An arginine on a strand of the Escherichia coli tail fiber assembly protein stands out in this site, among leucine, methionine and aromatic side chains and several acidic ones. The binder is an antibody Fv.

Target: MVDSVFSPTENAFYLVALKYDYLTAGTWPSDGINIDAEDALVFMGNAPEGKMRGIGDDGLPCWVDLPSPTHKEQLAAADS

Starting design: VH: DVQLQESGPSLVKPSQTLSLTCSVTGDSFGSSLWSWIRKFPGNRLEYMGFVTEQGIALYNPSLKSRISITRDTSKNQYYLDLNSVTTEDTATYYCANFPPDYWGQGTLVTVSA VL: DIVLTQSPATLSVTPGNSVSLSCRASQSISKLLHWYQQKSHESPRLLIKYASELFSGIPSRFSGSGSGTDFTLSINSVETEDFGMYFCQQLYNFLLTFGGGTKLEIK

Co-folded model of the target and the binder:
Amino acid sequence: MVDSVFSPTENAFYLVALKYDYLTAGTWPSDGINIDAEDALVFMGNAPEGKMRGIGDDGLPCWVDLPSPTHKEQLAAADS
Amino acid sequence: DVQLQESGPSLVKPSQTLSLTCSVTGDSFGSSLWSWIRKFPGNRLEYMGFVTEQGIALYNPSLKSRISITRDTSKNQYYLDLNSVTTEDTATYYCANFPPDYWGQGTLVTVSA
Amino acid sequence: DIVLTQSPATLSVTPGNSVSLSCRASQSISKLLHWYQQKSHESPRLLIKYASELFSGIPSRFSGSGSGTDFTLSINSVETEDFGMYFCQQLYNFLLTFGGGTKLEIK
């Protein structure tokens, strides 16, 4: 199985097979949450159009909408 | 939509290092890991390995210490180096995300004296 | 290594007929198997995720089934654009492996 933990602080996956490499580098997360292998594979992949990976209420990944452009960014796009 | 494009030499001499670049463009939100895969003559596919967003790589043991996969997040690029190539490394090389649901166009690399 | 064995190696079919392609894993991989199509001079195209989930944009004449060690890709009423290579690929561990492929060709 593709075993991993998800860090809600880093919004990132950490692979159990690479744990010793992460520990050697000092980057294994202290807040890692076990995630089902199928869910991990889904959320490691490309997000659906208009979405990005966010943090669910349970600390696990979910798809959230991309941020709306700011007023300044909207004006810059119109000037082009 | 994510787009991936391989670039690099199409001909490499035996014993040299094969170096390829994958450029990622478009909407890549959510992608965390990036892969290299190759297809030999005769339609055999081999997964070569990946690099994580933290820069840690996992390699196919059959490539032993010959392979290096790295990334440059500032350029949205990742790289394959395969050392000490032989004619058996002649293949079409692909970059892809992980799991591979989007693939680059592929680049044929011939290893020939 | 998890070995994926695809059969048959070549399958000749008249357009309009239906076919089934087999992929067998050397150990149980649950439903963690993808199916790809690759036509000449093209990149692989994902058809089926997780044994049975149709990927976005893939025609409904494609379907997948199986779990554990035995998996099937079915194509109902083969069309001329369906000819090419078909590969299965396991995602049970990080050393991903592919089957040897089935060539679907016109009779």

All structures and outcomes here are computed predictions, and none comes from an experiment. Binder residues are marked HC (heavy chain) or LC (light chain), and unmarked residues are the target's. Numbering is sequential along each chain rather than by an antibody scheme. Each variant is compared with the template, the best design so far, and its substitutions are kept only if predicted affinity rises.

## Variant 1

HC Leu33 grazes Leu15 and Met44, while LC Leu32 rests against Met1 and Leu41. What does HC L33Y + LC L32E do?

Predicted affinity falls, and the binder cannot be placed reliably. Both substitutions bring polar groups toward nonpolar surface, which may be costly.

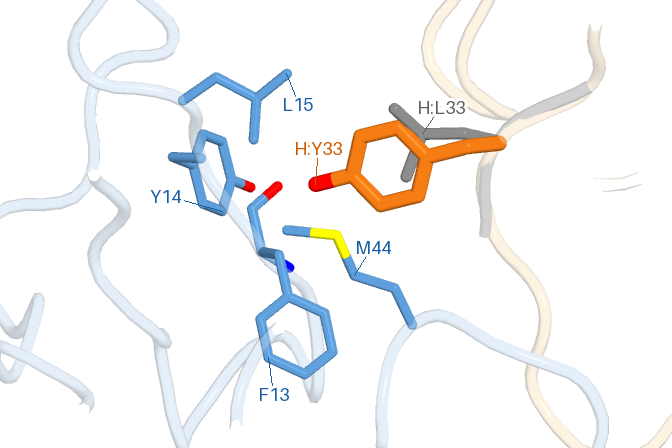
HC L33Y overlaid on the template's pose near Leu15 and Met44, with the old side chain gray, the new one orange and target residues blue. In every panel, a dashed line is a polar contact in that particular model; some don't hold up in repeat predictions, and the text doesn't count them.

## Variant 2

HC Glu53 forms a salt bridge with Arg53, and LC Tyr50 lies against Val42. How does HC E53L + LC Y50F fare?

It lowers predicted affinity and leaves no dependable pose. Leucine cannot pair with arginine, a likely cost, though the lost tyrosine hydroxyl may also matter.

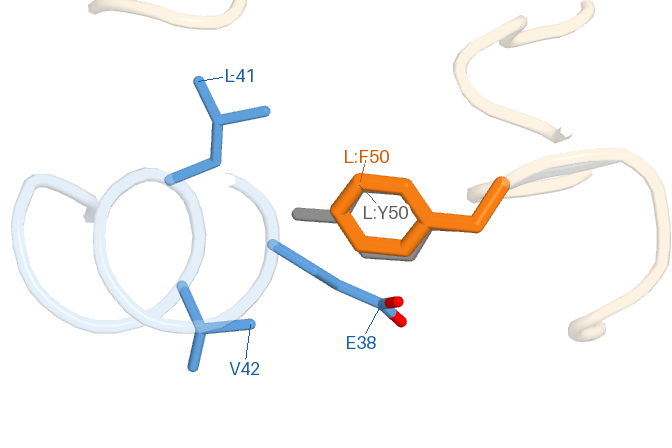
LC Y50F overlaid on the template's pose, beside Glu38, Leu41 and Val42.

## Variant 3

HC E53I + LC N93I replaces the partner of Arg53 and an asparagine that brushes Met1 and Val2. What follows?

Predicted affinity falls, with the binding mode uncertain. As in variant 2, the glutamate is gone, which points toward the salt bridge.

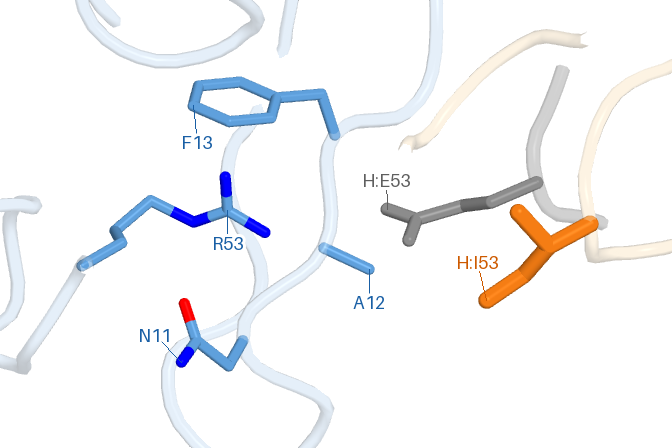
HC E53I with Ala12, Phe13 and Arg53.

## Variant 4

HC Thr52 lightly touches Leu15, Leu18 and Tyr22. HC Gln54 lies against Tyr14 and Tyr22, hydrogen bonding to the latter. What comes of HC T52M + HC Q54V?

The result is a fall in predicted affinity, without a trustworthy pose. Valine cannot supply that hydrogen bond, and methionine may crowd its neighbours.

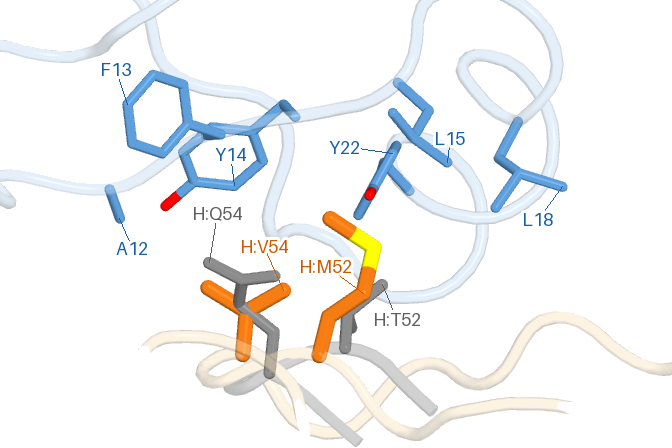
HC T52M + HC Q54V among Tyr14, Leu15, Leu18 and Tyr22.

## Variant 5

HC Ser31 skims Met44, Gly45 and Asn46, while HC Glu53 pairs with Arg53. What happens with HC S31R + HC E53R?

Predicted affinity falls, and no convincing complex emerges. An arginine in place of the glutamate would plausibly repel the target's Arg53.

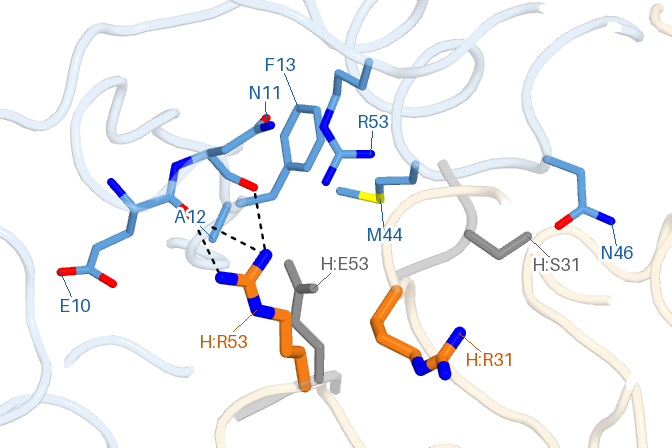
HC S31R + HC E53R near Met44, Asn46 and Arg53.

## Variant 6

HC Phe29 leans on Met52 and Leu66, and HC Asn97 just reaches Asn46. What is the effect of HC F29K + HC N97G?

Predicted affinity holds about level, so the template stays. The lysine only brushes Asn46, Ala47 and Leu66, and the glycine makes no lasting contact. HC Ser32 gains packing against Met44, which may compensate.

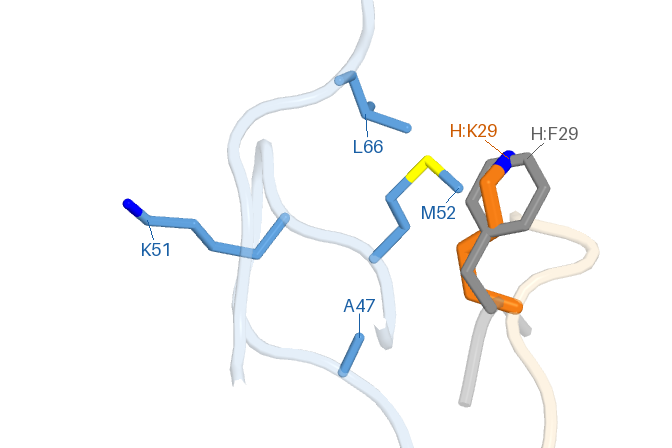
HC F29K beside Ala47, Met52 and Leu66.

## Variant 7

LC Leu32 contacts Met1 and Leu41, and LC Asn93 grazes Met1 and Val2. Where does LC L32D + LC N93S lead?

Predicted affinity is essentially unchanged. The aspartate sits near the like-charged Glu38, the serine has no stable contact, and LC Tyr50 loses its packing against Val42. The contacts do not explain this tolerance.

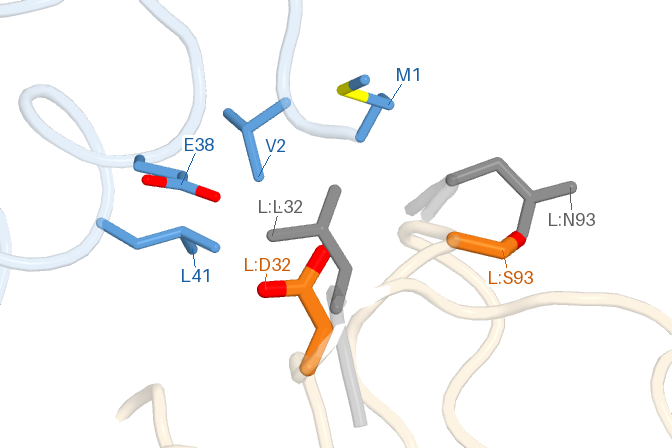
LC L32D + LC N93S with Met1, Val2, Glu38 and Leu41.

## Variant 8

HC Asp101 brushes Asn46. LC Tyr92 rests on Met1 and hydrogen bonds, backbone to backbone, with Met1 and Val2. How does HC D101K + LC Y92W compare?

Predicted affinity falls, and the pose is unresolved. Either the charge reversal or the larger ring could be responsible.

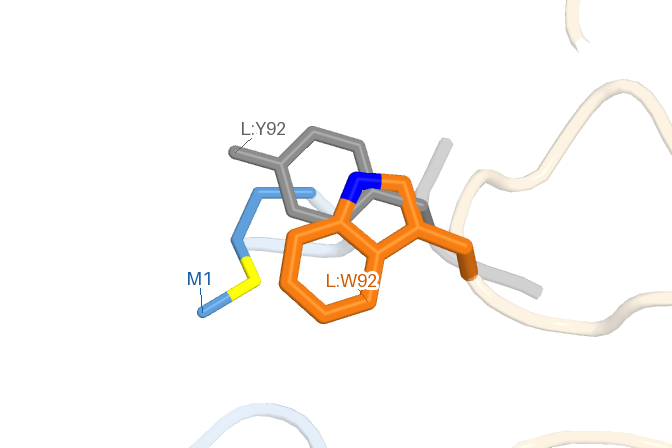
LC Y92W next to Met1.

## Variant 9

HC Leu33 skims Leu15 and Met44, and HC Gln54 engages Tyr14 and Tyr22. What does HC L33Y + HC Q54Y bring?

It brings a fall in predicted affinity and no reliable placement. Both positions changed in earlier losing variants, so neither can be singled out.

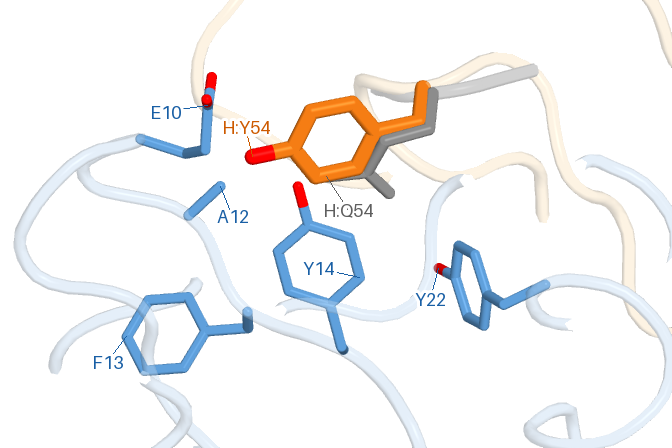
HC Q54Y overlaid on the template's pose, near Phe13, Tyr14 and Tyr22.

## Variant 10

HC Phe29 contacts Met52 and Leu66, and the backbone of HC Gly30 hydrogen bonds to Arg53. What results from HC F29S + HC G30P?

Predicted affinity hardly moves. Serine only grazes Met52 and proline Arg53, while LC Leu32 gains contact with Glu38. The original contacts here appear dispensable, in keeping with variant 6.

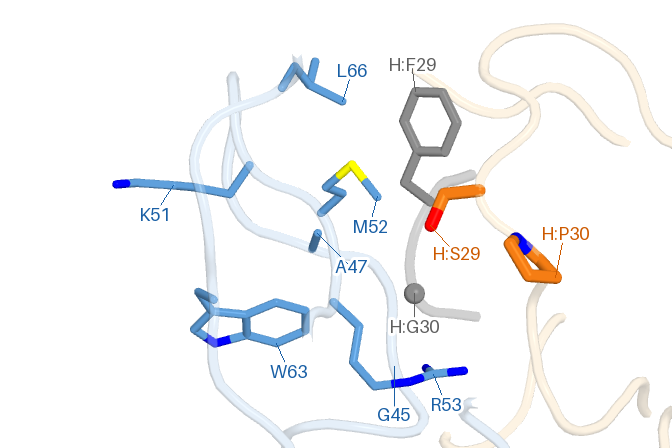
HC F29S + HC G30P beside Met52, Arg53 and Leu66.

## Variant 11

HC Ser31 lightly meets Met44, Gly45 and Asn46, while HC Gln54 lies on Tyr14 and bonds to Tyr22. How does HC S31Y + HC Q54P turn out?

Predicted affinity falls, leaving no credible pose. Proline removes the side-chain amide and restricts the backbone, which may disturb the loop, although the tyrosine could contribute.

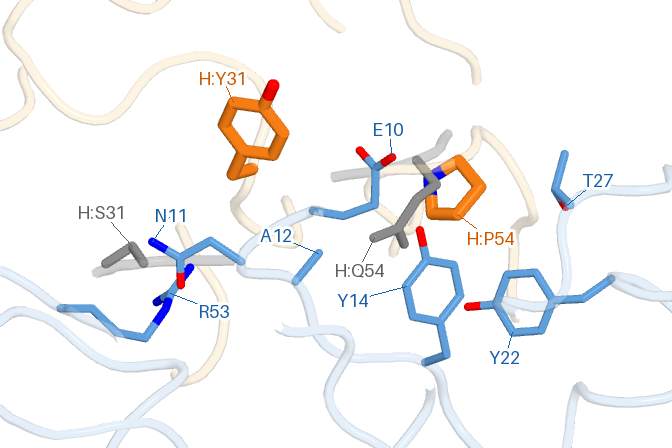
HC S31Y + HC Q54P with Tyr14, Tyr22 and Arg53.

## Variant 12

HC Ser32 shares a backbone hydrogen bond with Met44, and HC Asp101 grazes Asn46. What does HC S32T + HC D101P change?

Predicted affinity falls. Threonine keeps only a light touch on Met44, and proline has no persistent contact. HC Phe50 gains packing with Leu18 and LC Tyr50 bonds to the Leu41 backbone, but the lost bond or a constrained loop may outweigh these gains.

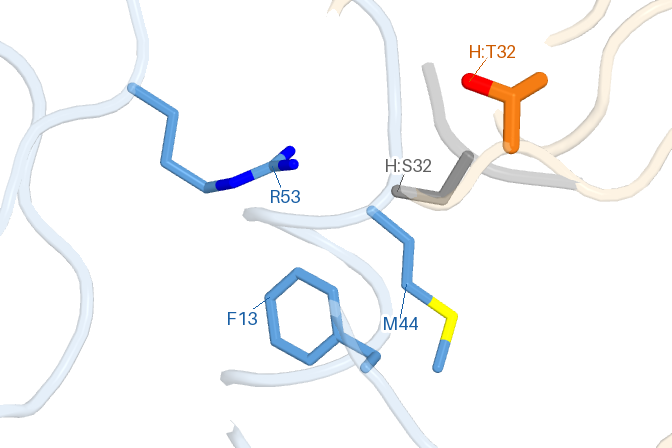
HC S32T near Phe13, Met44 and Arg53.

## Variant 13

HC Gly30 bonds through its backbone to Arg53, and HC Leu33 just reaches Leu15 and Met44. What follows from HC G30T + HC L33F?

Predicted affinity rises, and this becomes the template. HC Phe33 settles against Leu15 and Met44, while the threonine has no lasting contact. HC Thr52 now presses on Leu15, and HC Glu53 meets Ala12 and hydrogen bonds to the Phe13 backbone, though LC Tyr92 loses its backbone bond with Met1.

The ring probably fills nonpolar space that leucine leaves open. Tyrosine, in variants 1 and 9, may suffer from its hydroxyl or from the accompanying substitutions, as no variant isolates this position.

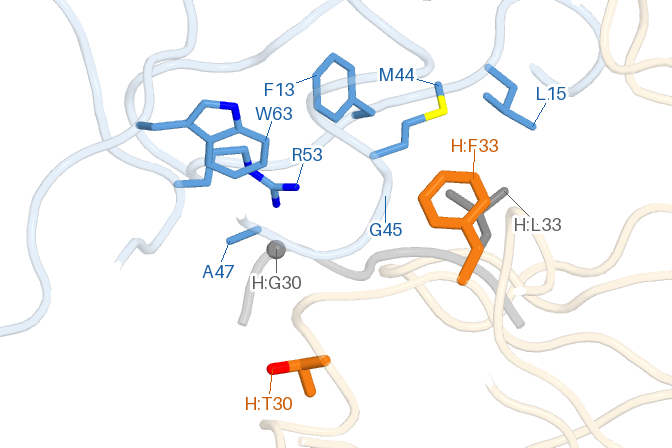
HC G30T + HC L33F with Phe13, Leu15, Met44 and Arg53.

## Variant 14

In this template, LC Asn93 brushes Met1 and Val2, and LC Phe94 sits against Val2, Leu15 and Met44. How does LC N93D + LC F94H fare?

Predicted affinity rises, so both substitutions are carried forward. The aspartate keeps the same faint contacts, and histidine only skims Val2 and Ala17. Elsewhere, HC Phe33 gains packing with Phe13, and HC Thr52 hydrogen bonds to Tyr22. The benefit may therefore be indirect, through a better-seated heavy chain.

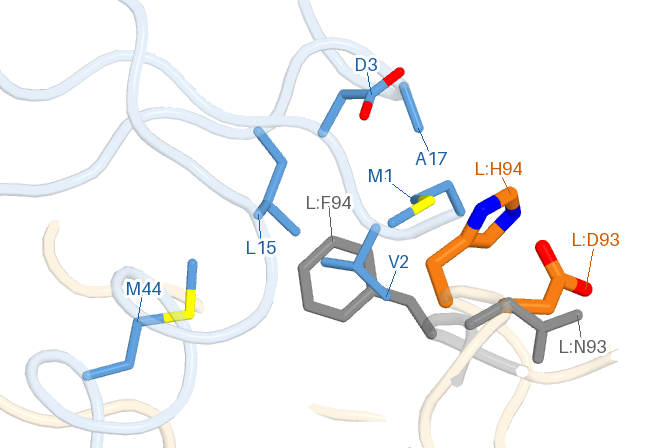
LC N93D + LC F94H near Met1, Val2, Leu15, Ala17 and Met44.

## Variant 15

HC Ala57 grazes Leu18, and LC Leu91 lightly touches Val2 and Leu41. What happens with HC A57V + LC L91V?

Predicted affinity falls sharply. HC Val57 still only grazes Leu18. LC Val91 now lies against Leu41, but HC Phe98 loses its packing there, and the bond from HC Thr52 to Tyr22 disappears. Valine branches close to the backbone and may shift these loops, though the contacts scarcely account for so large a drop.

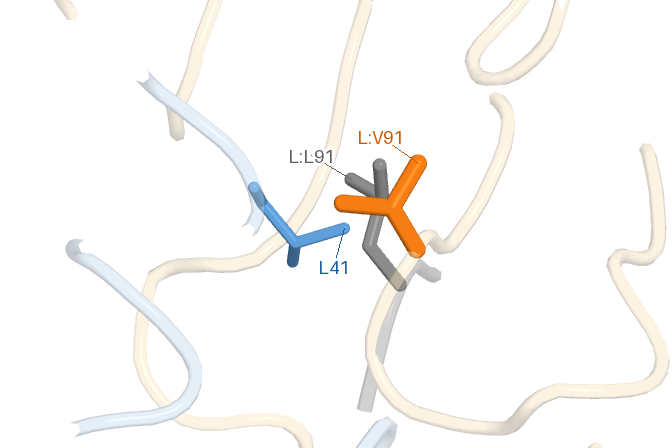
LC L91V beside Leu41.

## Variant 16

HC Phe50 rests on Leu15, and HC Phe98 on Leu41. What comes of HC F50L + HC F98E?

The pair lowers predicted affinity. Leucine still meets Leu15, but glutamate finds no steady partner. HC Ser32 gains a bond to the Met44 backbone, while HC Thr52 loses its bond to Tyr22, HC Ile56 its packing with Asp21 and LC Leu32 its packing with Glu38. A carboxylate is probably a poor substitute for a ring beside nonpolar Leu41.

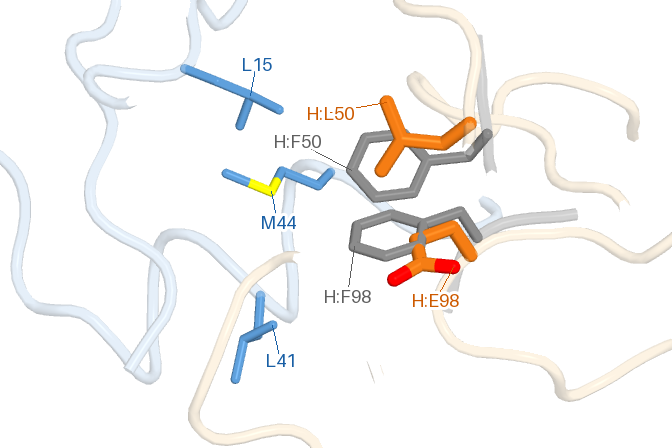
HC F50L + HC F98E with Leu15, Leu41 and Met44.

## Variant 17

HC Ser31 now brushes Arg53, and HC Phe50 contacts Leu15. Where does HC S31G + HC F50W lead?

Predicted affinity falls. Glycine skims Asn46 and tryptophan keeps the Leu15 contact, but HC Phe33 loses its packing there and HC Thr52 its bond to Tyr22. The larger ring may displace its neighbours, or glycine may loosen its loop.

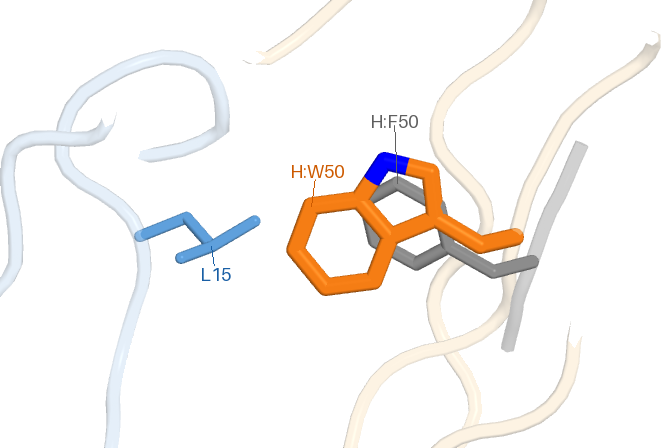
HC F50W next to Leu15.

## Variant 18

HC Ser31 lightly touches Arg53, as HC Asp101 does Asn46. What is the effect of HC S31R + HC D101E?

Predicted affinity rises, and both substitutions join the template. The new arginine grazes Asn11 and Arg53, the glutamate grazes Asn46, and HC Phe33 loses its packing with Phe13. These contacts do not explain the gain. The result does suggest that HC E53R is the liability in variant 5, although the templates differ.

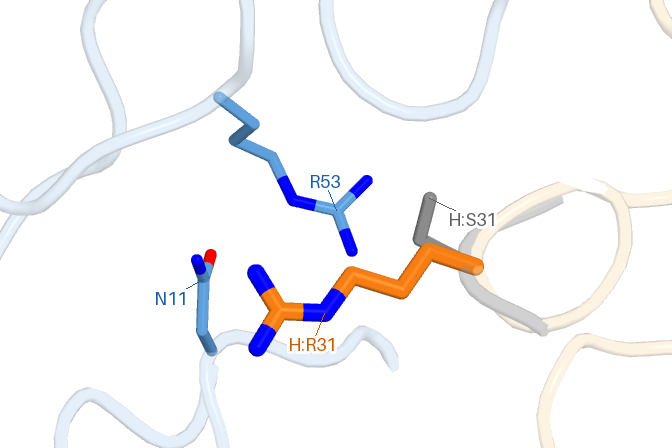
HC S31R near Asn11 and Arg53.

## The final design

Variant 18 is the best overall, carrying HC G30T + S31R + L33F + D101E and LC N93D + F94H. Its predicted affinity is far above that of the start, and its interface is modelled with moderate confidence.

Final design: VH: DVQLQESGPSLVKPSQTLSLTCSVTGDSFTRSFWSWIRKFPGNRLEYMGFVTEQGIALYNPSLKSRISITRDTSKNQYYLDLNSVTTEDTATYYCANFPPEYWGQGTLVTVSA VL: DIVLTQSPATLSVTPGNSVSLSCRASQSISKLLHWYQQKSHESPRLLIKYASELFSGIPSRFSGSGSGTDFTLSINSVETEDFGMYFCQQLYDHLLTFGGGTKLEIK

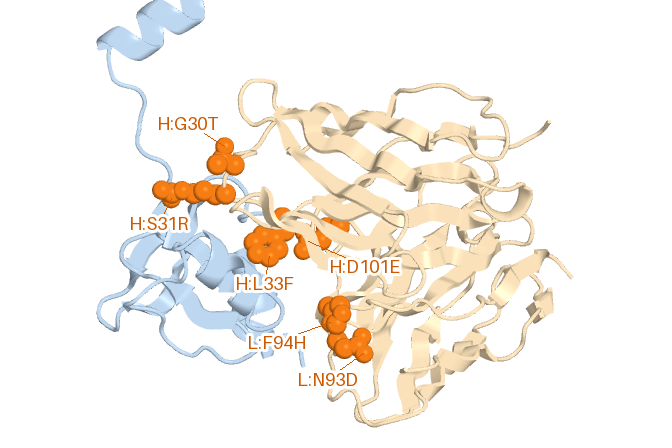
The whole final complex, with the target pale blue, the binder pale orange and side chains that differ from the start as orange spheres.

## What the target wants

The predictions favor nonpolar packing supplied mostly by the heavy chain: phenylalanines at HC 33 against Leu15 and Met44, at HC 50 against Leu15 and at HC 98 against Leu41, with HC Ile56 and HC Leu58 covering Leu18. Alongside, they favor glutamate at HC 53 to pair with Arg53 and glutamine at HC 54 to hydrogen bond with Tyr22, while LC Tyr92 holds Met1 and Val2 through its backbone. HC Arg31, HC Glu101, LC Asp93 and LC His94 accompany predicted gains despite little direct contact, and HC 29 and HC 30 tolerate change.

Because every substitution comes paired with another, single-residue lessons remain inferences. The predictions disfavor nonpolar or positive side chains at HC 53, losing the amide at HC 54, tyrosine at HC 33, resizing HC Phe50, an acid at HC 98 and, most strongly, the paired valines at HC 57 and LC 91.